Interviewer: The target is the hypervirulence associated protein TUDOR domain-containing protein from Fusarium, possibly just one domain of it: MSSDEATNNFVFSNDEDRPHVDRADTIPPFFVGDKVKVLLSDGSTEGPYLVASVIPPDRCTLCHPGNHKKAKDGAVIEMAVLEAA

The starting binder is a nanobody: QVQLQESGGGLVQAGSSLRLACAATGSVSNIAIMGWYRQAPGKQRGMVAIINSGGSTKYADSVKGRFTISRDNAKNTVYLQMNSLKPEDTATYYCHALVFDEDGEYYYFYNYWGQGTQVTVSS

Computed backbone of the complex, before any changes:
């Protein structure tokens, strides 16, 4: 476990103006650094993850919050399957 | 590798407007987010407004409806239009850029800050 913080000093702000996510809203809801869970087909969730890169309008990649390692081998994820964590 | 230069601060009366600008130079192609944070004496630095490369914005609740962030991608410059200023808006305002990069199995996020510009709102 390296203590060399090659991880960046990025600043995420909690966006407290979204108290719930309405799935009928098609506006991309997530910014780089947002904490999310993946909604699985069986109704369970997986996470938490951070949104890493955003691919407009509605896709992204994910990373692990602690070390920013690529989650899911860098797979591109549709934001429709994500919820705020 | 990214340099940020703020301008537009000053001393104004309550109810007035100011427009801040922040020009980014250097390795600007990978800037994922730009925005404004502020810090008043004795307070922690807090987000005011951010804008991503696609133009989506977020605001602190205390400034919604009064402040507007915008960007000029050709100039790599973001602006903060601050209307209906209140004494509690008094702070040093800092430009921030989040640069995203990728190498191997990891993502990298780099934070760059300007030196700050003072906004003072008198009653």
């Amino acid at each position: 476990m390296s203590s060399d913080e090659a991880t960046n000093n990025f600043v995420f702000s909690n966006d407290e103006d979204r108290p719930h996510v309405d799935r009928a809203d098609t506006i991309p809801p997530f910014f780089v650094g947002d904490k999310v869970k993946v909604l699985l087909s069986d109704g369970s969730t997986e996470g938490p993850y951070l949104v890493a890169s955003v691919i407009p309008p509605d896709r992204c990649t994910l990373c692990h919050p602690g070390n920013h390692k690529k989650a899911k081998d860098g797979a591109v994820i549709e934001m429709a399957v994500l919820e705020a964590a | 590798q990214v340099q940020l230069q703020e301008s537009g601060g000053g001393l104004v009366q309550a109810g007035s407007s100011l427009r801040l600008a922040c020009a980014a130079t250097g390795s600007v192609s990978n800037i994922a987010i730009m925005g404004w944070y502020r810090q008043a004496p004795g307070k922690q630095r807090g987000m005011v407004a951010i804008i991503n490369s696609g133009g989506s914005t977020k605001y602190a609740d205390s400034v919604k409806g009064r402040f507007t962030i915008s960007r000029d991608n050709a100039k790599n410059t973001v602006y903060l239009q601050m209307n209906s200023l209140k004494p509690e808006d008094t702070a040093t305002y800092y430009c921030h850029a989040l640069v995203f990069d990728e190498d191997g199995e990891y993502y990298y996020f780099y934070n760059y800050w300007g030196q700050g510009t003072q906004v003072t709102v008198s009653s």

How does it sit?

Designer: Numbering runs sequentially along each chain, without an antibody scheme. The binder's CDR1 and CDR2 gather around target Phe31, while CDR3 lies across target Val32, Ala52 and the loop from Asn67 to Lys70. All structures and binding effects here are computed, not measured.

Interviewer: The first trial swaps binder glutamate 102 to aspartate and phenylalanine 109 to leucine. Glu102 forms a salt bridge with target Lys70, and Phe109 touches target Phe10, Val32, Ala52 and His68. What happens?

Designer: Predicted affinity falls sharply, and no reliable pose emerges. Both side chains shrink, so either may lose its reach.

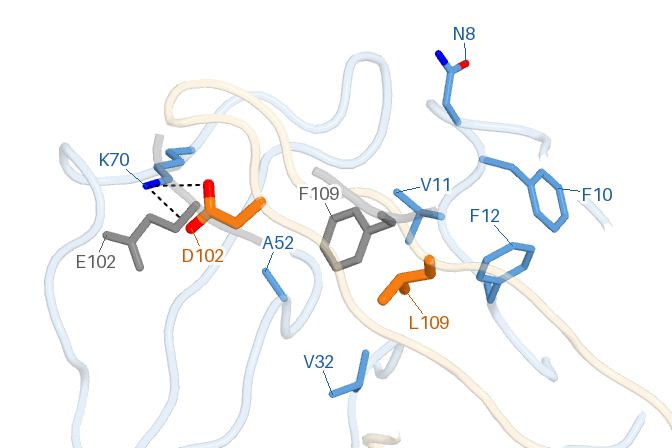
Glutamate 102 to aspartate and phenylalanine 109 to leucine near target Lys70 and Val32, with old side chains gray, new ones orange and target residues blue. Only one of the repeated predictions is pictured each time, with dashes for its possible hydrogen bonds; only those that persist from model to model count as bonds in the text.

Interviewer: What about serine 56 to asparagine with lysine 58 to arginine? Both touch target Phe31, and Lys58 pairs with target Asp15 and Asp34.

Designer: This is predicted to strengthen binding greatly. The pose shifts, Asn56 adds target Pro29, and Arg58 keeps Phe31 and Asp34 but leaves Asp15. Arginine's flat, charged tip may suit an aromatic ring beside an acid, though the credit is shared. This becomes the parent sequence, the basis for further swaps.

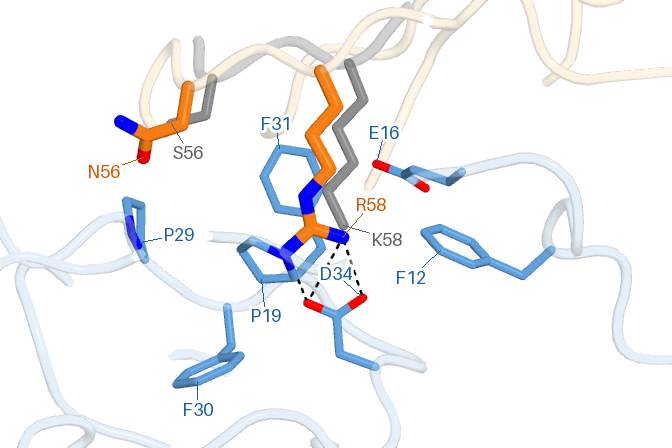
Serine 56 to asparagine and lysine 58 to arginine near target Pro29, Phe31 and Asp34.

Interviewer: And arginine 58 to tyrosine with tyrosine 106 to serine? Arg58 has those contacts, and Tyr106 rests against target Asn67 and Lys69.

Designer: Predicted affinity drops steeply, with no dependable pose. Losing a charge pair and a broad ring together may be too much.

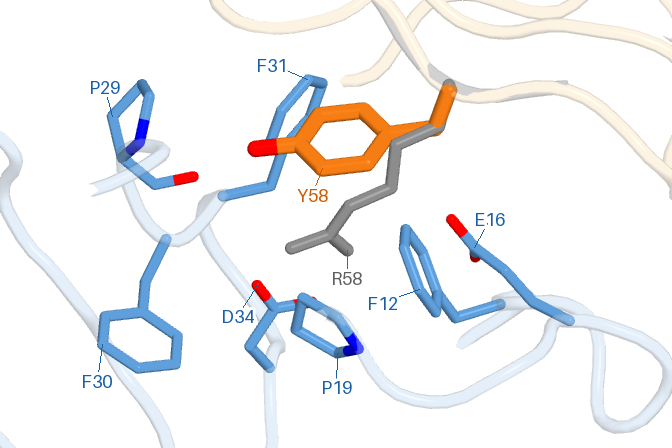
Arginine 58 to tyrosine, overlaid on the parent pose near target Phe31 and Asp34.

Interviewer: Suppose that same tyrosine 106 goes to glutamine, and tyrosine 108, which has no steady contact, to serine?

Designer: The pair is predicted to weaken binding. Gln106 trades target Asn67 and Lys69 for His68, and binder Glu105 loses Lys69 too. The ring at 106 probably helps seat this loop.

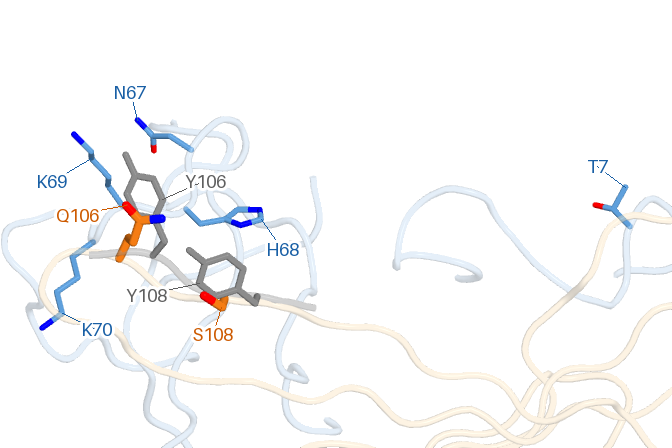
Tyrosine 106 to glutamine and tyrosine 108 to serine near target Asn67, His68 and Lys69.

Interviewer: Now tyrosine 108 to serine comes with tyrosine 107 to alanine. Tyr107 touches target Ala52, Cys63 and Lys70, and hydrogen-bonds to Thr61 and the His68 backbone.

Designer: Predicted affinity falls. Ala107 keeps only the backbone bond, and in the shifted pose binder Glu102 loses target Lys70. Alanine likely leaves the ring's space unfilled.

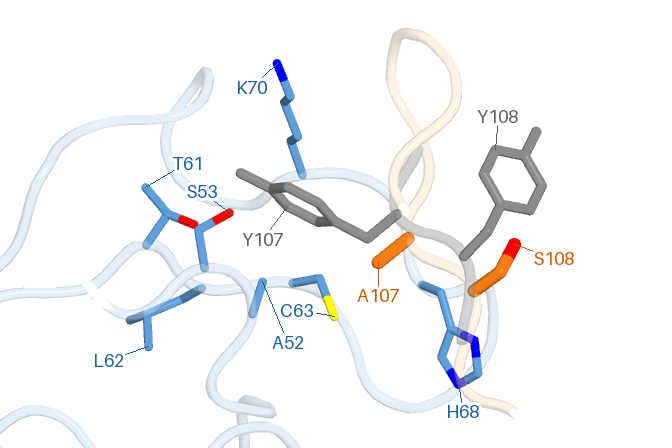
Tyrosine 107 to alanine and tyrosine 108 to serine near target Thr61, Cys63 and His68.

Interviewer: How about tyrosine 108 to valine with phenylalanine 109 to isoleucine? Tyr108 lacks a steady partner, while Phe109 now meets target Val32, Cys63 and His68.

Designer: Predicted affinity barely moves. The pose adjusts and Ile109 retains only His68, so the contacts don't explain the tolerance. The parent sequence stays.

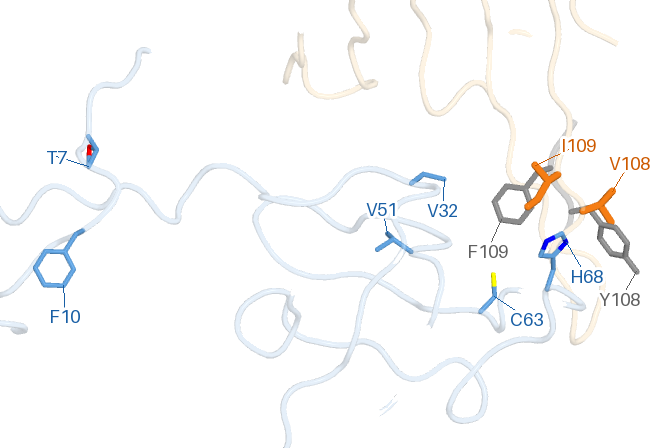
Tyrosine 108 to valine and phenylalanine 109 to isoleucine near target Val32, Cys63 and His68.

Interviewer: Next are phenylalanine 100 to leucine and tyrosine 110 to phenylalanine. Phe100 covers target Val32, Ala52 and Ser53, and Tyr110 touches target Glu5 and Ala6.

Designer: Together they are predicted to strengthen binding, and both join the parent sequence. In a shifted pose, Leu100 keeps the same partners and Phe110 has no steady ones. Leucine may fit this patch more comfortably, but neither swap is isolated.

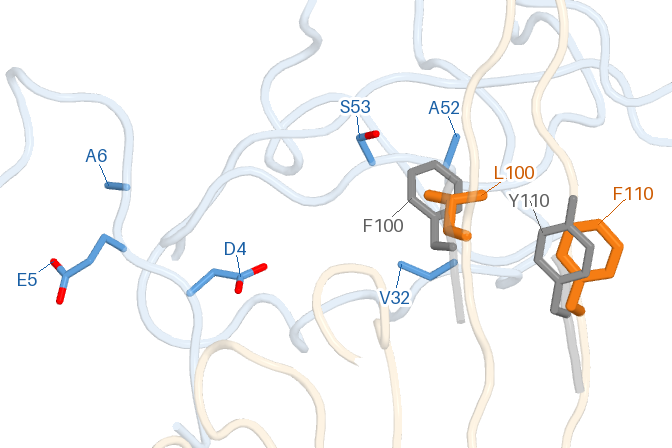
Phenylalanine 100 to leucine and tyrosine 110 to phenylalanine near target Val32, Ala52 and Glu5.

Interviewer: What of arginine 58 to leucine with glutamate 102 to tyrosine? Arg58 now bonds to the target's Pro29 backbone besides meeting Phe31 and Asp34, and Glu102 pairs with target Lys70.

Designer: Predicted binding is about unchanged, so the parent sequence stands. Leu58 lies against target Arg23 and Phe31, and Tyr102 against Lys70. The pose moves, and new framework contacts plus a salt bridge from binder Glu105 to target Lys69 may offset the lost charge pairs.

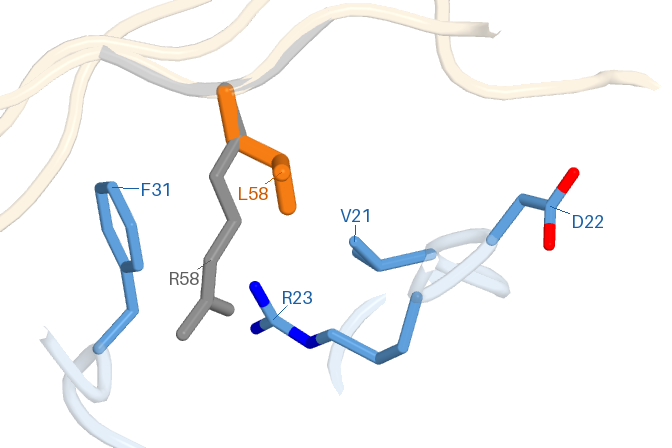
Arginine 58 to leucine near target Arg23 and Phe31, with the old binder overlaid on the new pose.

Interviewer: And glycine 104 to glutamate with tyrosine 107 to threonine? Gly104's backbone bonds to target Lys70, and Tyr107 spans target Ala52, Thr61, Cys63, His68 and Lys70.

Designer: Predicted affinity declines. Glu104 only grazes Lys70, and Thr107 loses Thr61 and Lys70. Threonine is probably too short, and the loop may need glycine's flexibility.

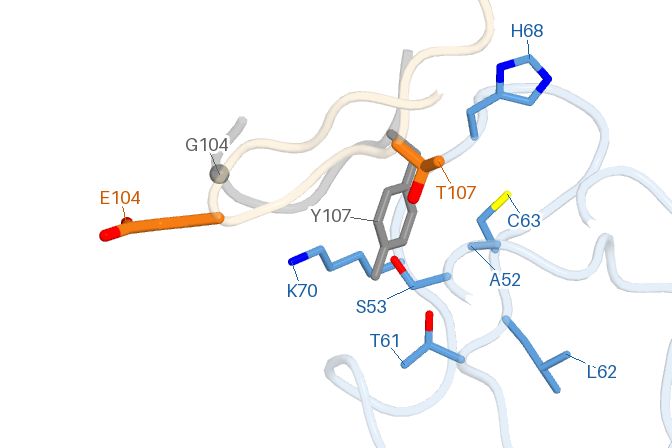
Glycine 104 to glutamate and tyrosine 107 to threonine near target Thr61 and Lys70.

Interviewer: Take arginine 58 to asparagine, at target Pro29, Phe31 and Asp34, with phenylalanine 109 to valine, at target Val32, Cys63 and His68.

Designer: That is predicted to weaken binding severely. The binder shifts, Asn58 touches target Pro19 and Phe31, and Val109 meets only Phe10. Binder Ala32 and Leu98 also leave target Val32, suggesting that the hydrophobic centre loosens.

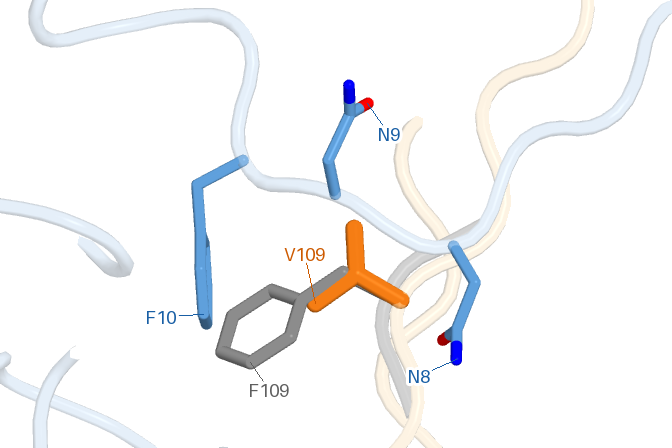
Phenylalanine 109 to valine near target Asn9 and Phe10, with the old binder overlaid on the new pose.

Interviewer: What if that phenylalanine 109 goes to lysine, along with glutamate 105 to lysine? Glu105 touches target Lys69 and shares a backbone bond with Lys70.

Designer: Predicted affinity plunges, and the pose is uncertain. One positive charge would face the target's lysines and another a largely nonpolar patch, both plausibly costly.

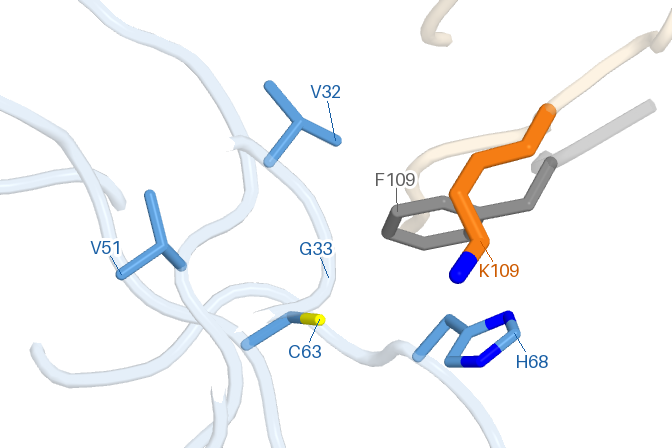
Phenylalanine 109 to lysine near target Val32, Cys63 and His68.

Interviewer: How do isoleucine 33 to valine and isoleucine 50 to valine fare? Both touch target Phe31, and Ile33 also reaches Val32.

Designer: Predicted affinity holds roughly level, and the parent sequence is kept. The pose shifts and Val33 loses Val32, but both valines still meet Phe31, which seemingly suffices.

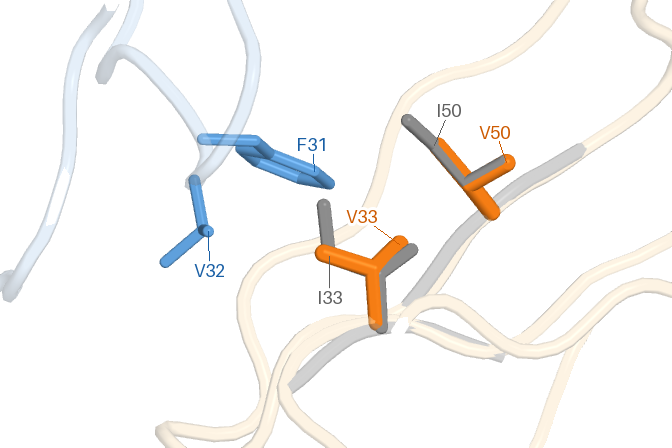
Isoleucine 33 to valine and isoleucine 50 to valine near target Phe31 and Val32, with the old binder overlaid on the new pose.

Interviewer: Consider arginine 58 to aspartate with leucine 100 to tyrosine. Arg58 pairs with target Asp34, and Leu100 covers target Val32, Ala52 and Ser53.

Designer: Predicted affinity falls a long way. After a shift, Asp58 keeps only target Phe31 and Tyr100 only Ser53. Asp34 may repel the new acid, and tyrosine may be too bulky or polar.

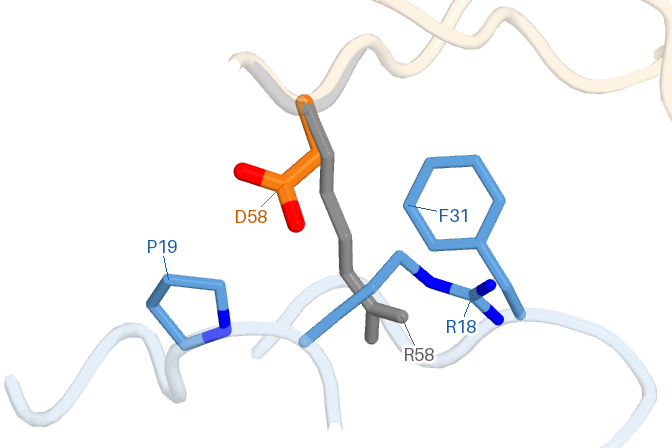
Arginine 58 to aspartate near target Pro19 and Phe31, with the old binder overlaid on the new pose.

Interviewer: And arginine 58 to lysine, again by target Phe31 and Asp34, with tyrosine 107 to histidine, by target Thr61 and Cys63?

Designer: These are predicted to weaken binding greatly, leaving no trustworthy pose. Lysine docks in the starting design, which casts suspicion on histidine's shorter reach, but either could contribute.

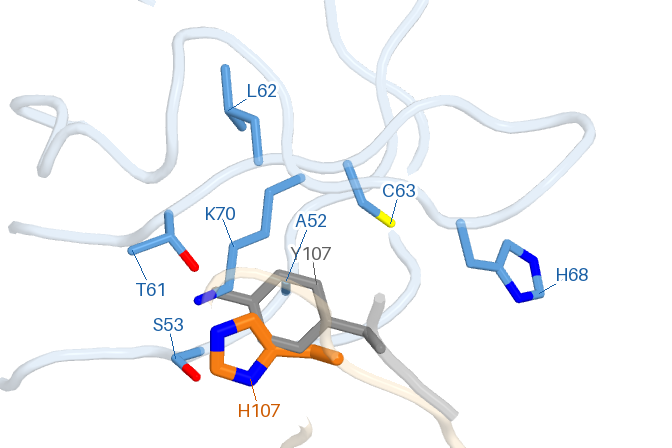
Tyrosine 107 to histidine, overlaid on the parent pose near target Thr61, Cys63 and His68.

Interviewer: What about asparagine 52 to proline and asparagine 56 to proline? Both touch target Phe31, and Asn56 also meets Pro29.

Designer: Predicted affinity drops heavily. The pose changes, with Pro52 still on Phe31 but Pro56 moving to target Ile27 and Pro28. Prolines restrict the backbone and may distort CDR2.

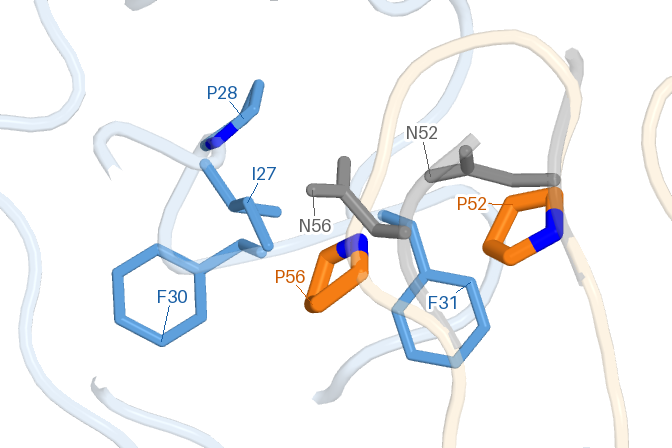
Asparagine 52 to proline and asparagine 56 to proline near target Ile27, Pro28 and Phe31, with the old binder overlaid on the new pose.

Interviewer: Then tyrosine 106 to serine, at target Asn67 and Lys69, with phenylalanine 109 to valine, at target Val32, Cys63 and His68?

Designer: The predicted loss of affinity is large. Ser106 merely brushes the target loop, Val109 moves to target Asn8, Asn9 and Phe10, and binder Gly104 loses its bond to Lys70. Removing both rings likely unseats CDR3.

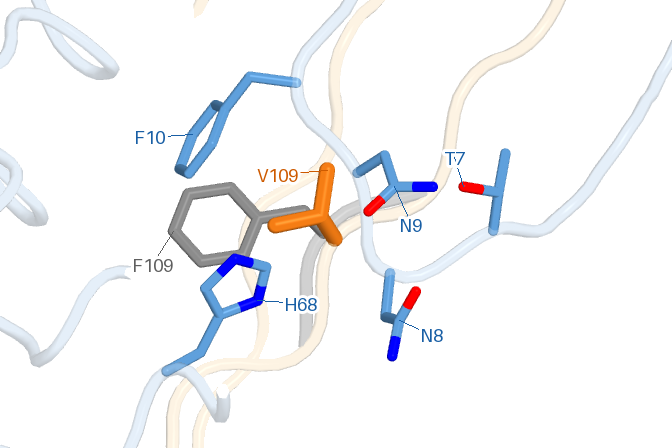
Phenylalanine 109 to valine near target Asn8, Asn9 and Phe10, with the old binder overlaid on the new pose.

Interviewer: Which design comes out best overall?

Designer: The parent sequence carrying Asn56, Arg58, Leu100 and Phe110, predicted to bind far more strongly than the start, with a confidently modelled interface: QVQLQESGGGLVQAGSSLRLACAATGSVSNIAIMGWYRQAPGKQRGMVAIINSGGNTRYADSVKGRFTISRDNAKNTVYLQMNSLKPEDTATYYCHALVLDEDGEYYYFFNYWGQGTQVTVSS

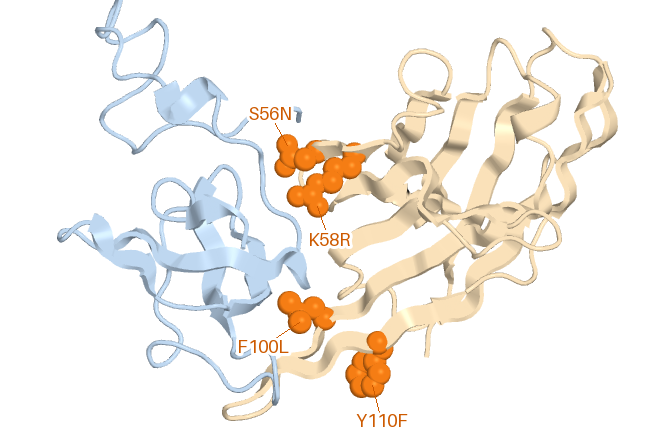
The final complex, with the target pale blue, the binder pale orange and the changed side chains as orange spheres.

Interviewer: So what does this target want?

Designer: The predictions favor nonpolar cover for target Phe31 and Val32: isoleucine or valine at binder 33 and 50, leucine at 100, and phenylalanine or perhaps isoleucine at 109. In CDR2 they favor Asn56 with Arg58, which reaches target Asp34, although leucine at 58 is tolerated alongside Tyr102. In CDR3 they favor Tyr106, Tyr107 and the backbone bonds from Gly104 and Glu105 to target Lys70, while 108 seems freer.

They argue against CDR2 prolines, short polar residues at 58, smaller side chains at 106 and 107, valine at 109, and lysines at 105 and 109. Because the swaps come in pairs, each single-position preference remains an inference.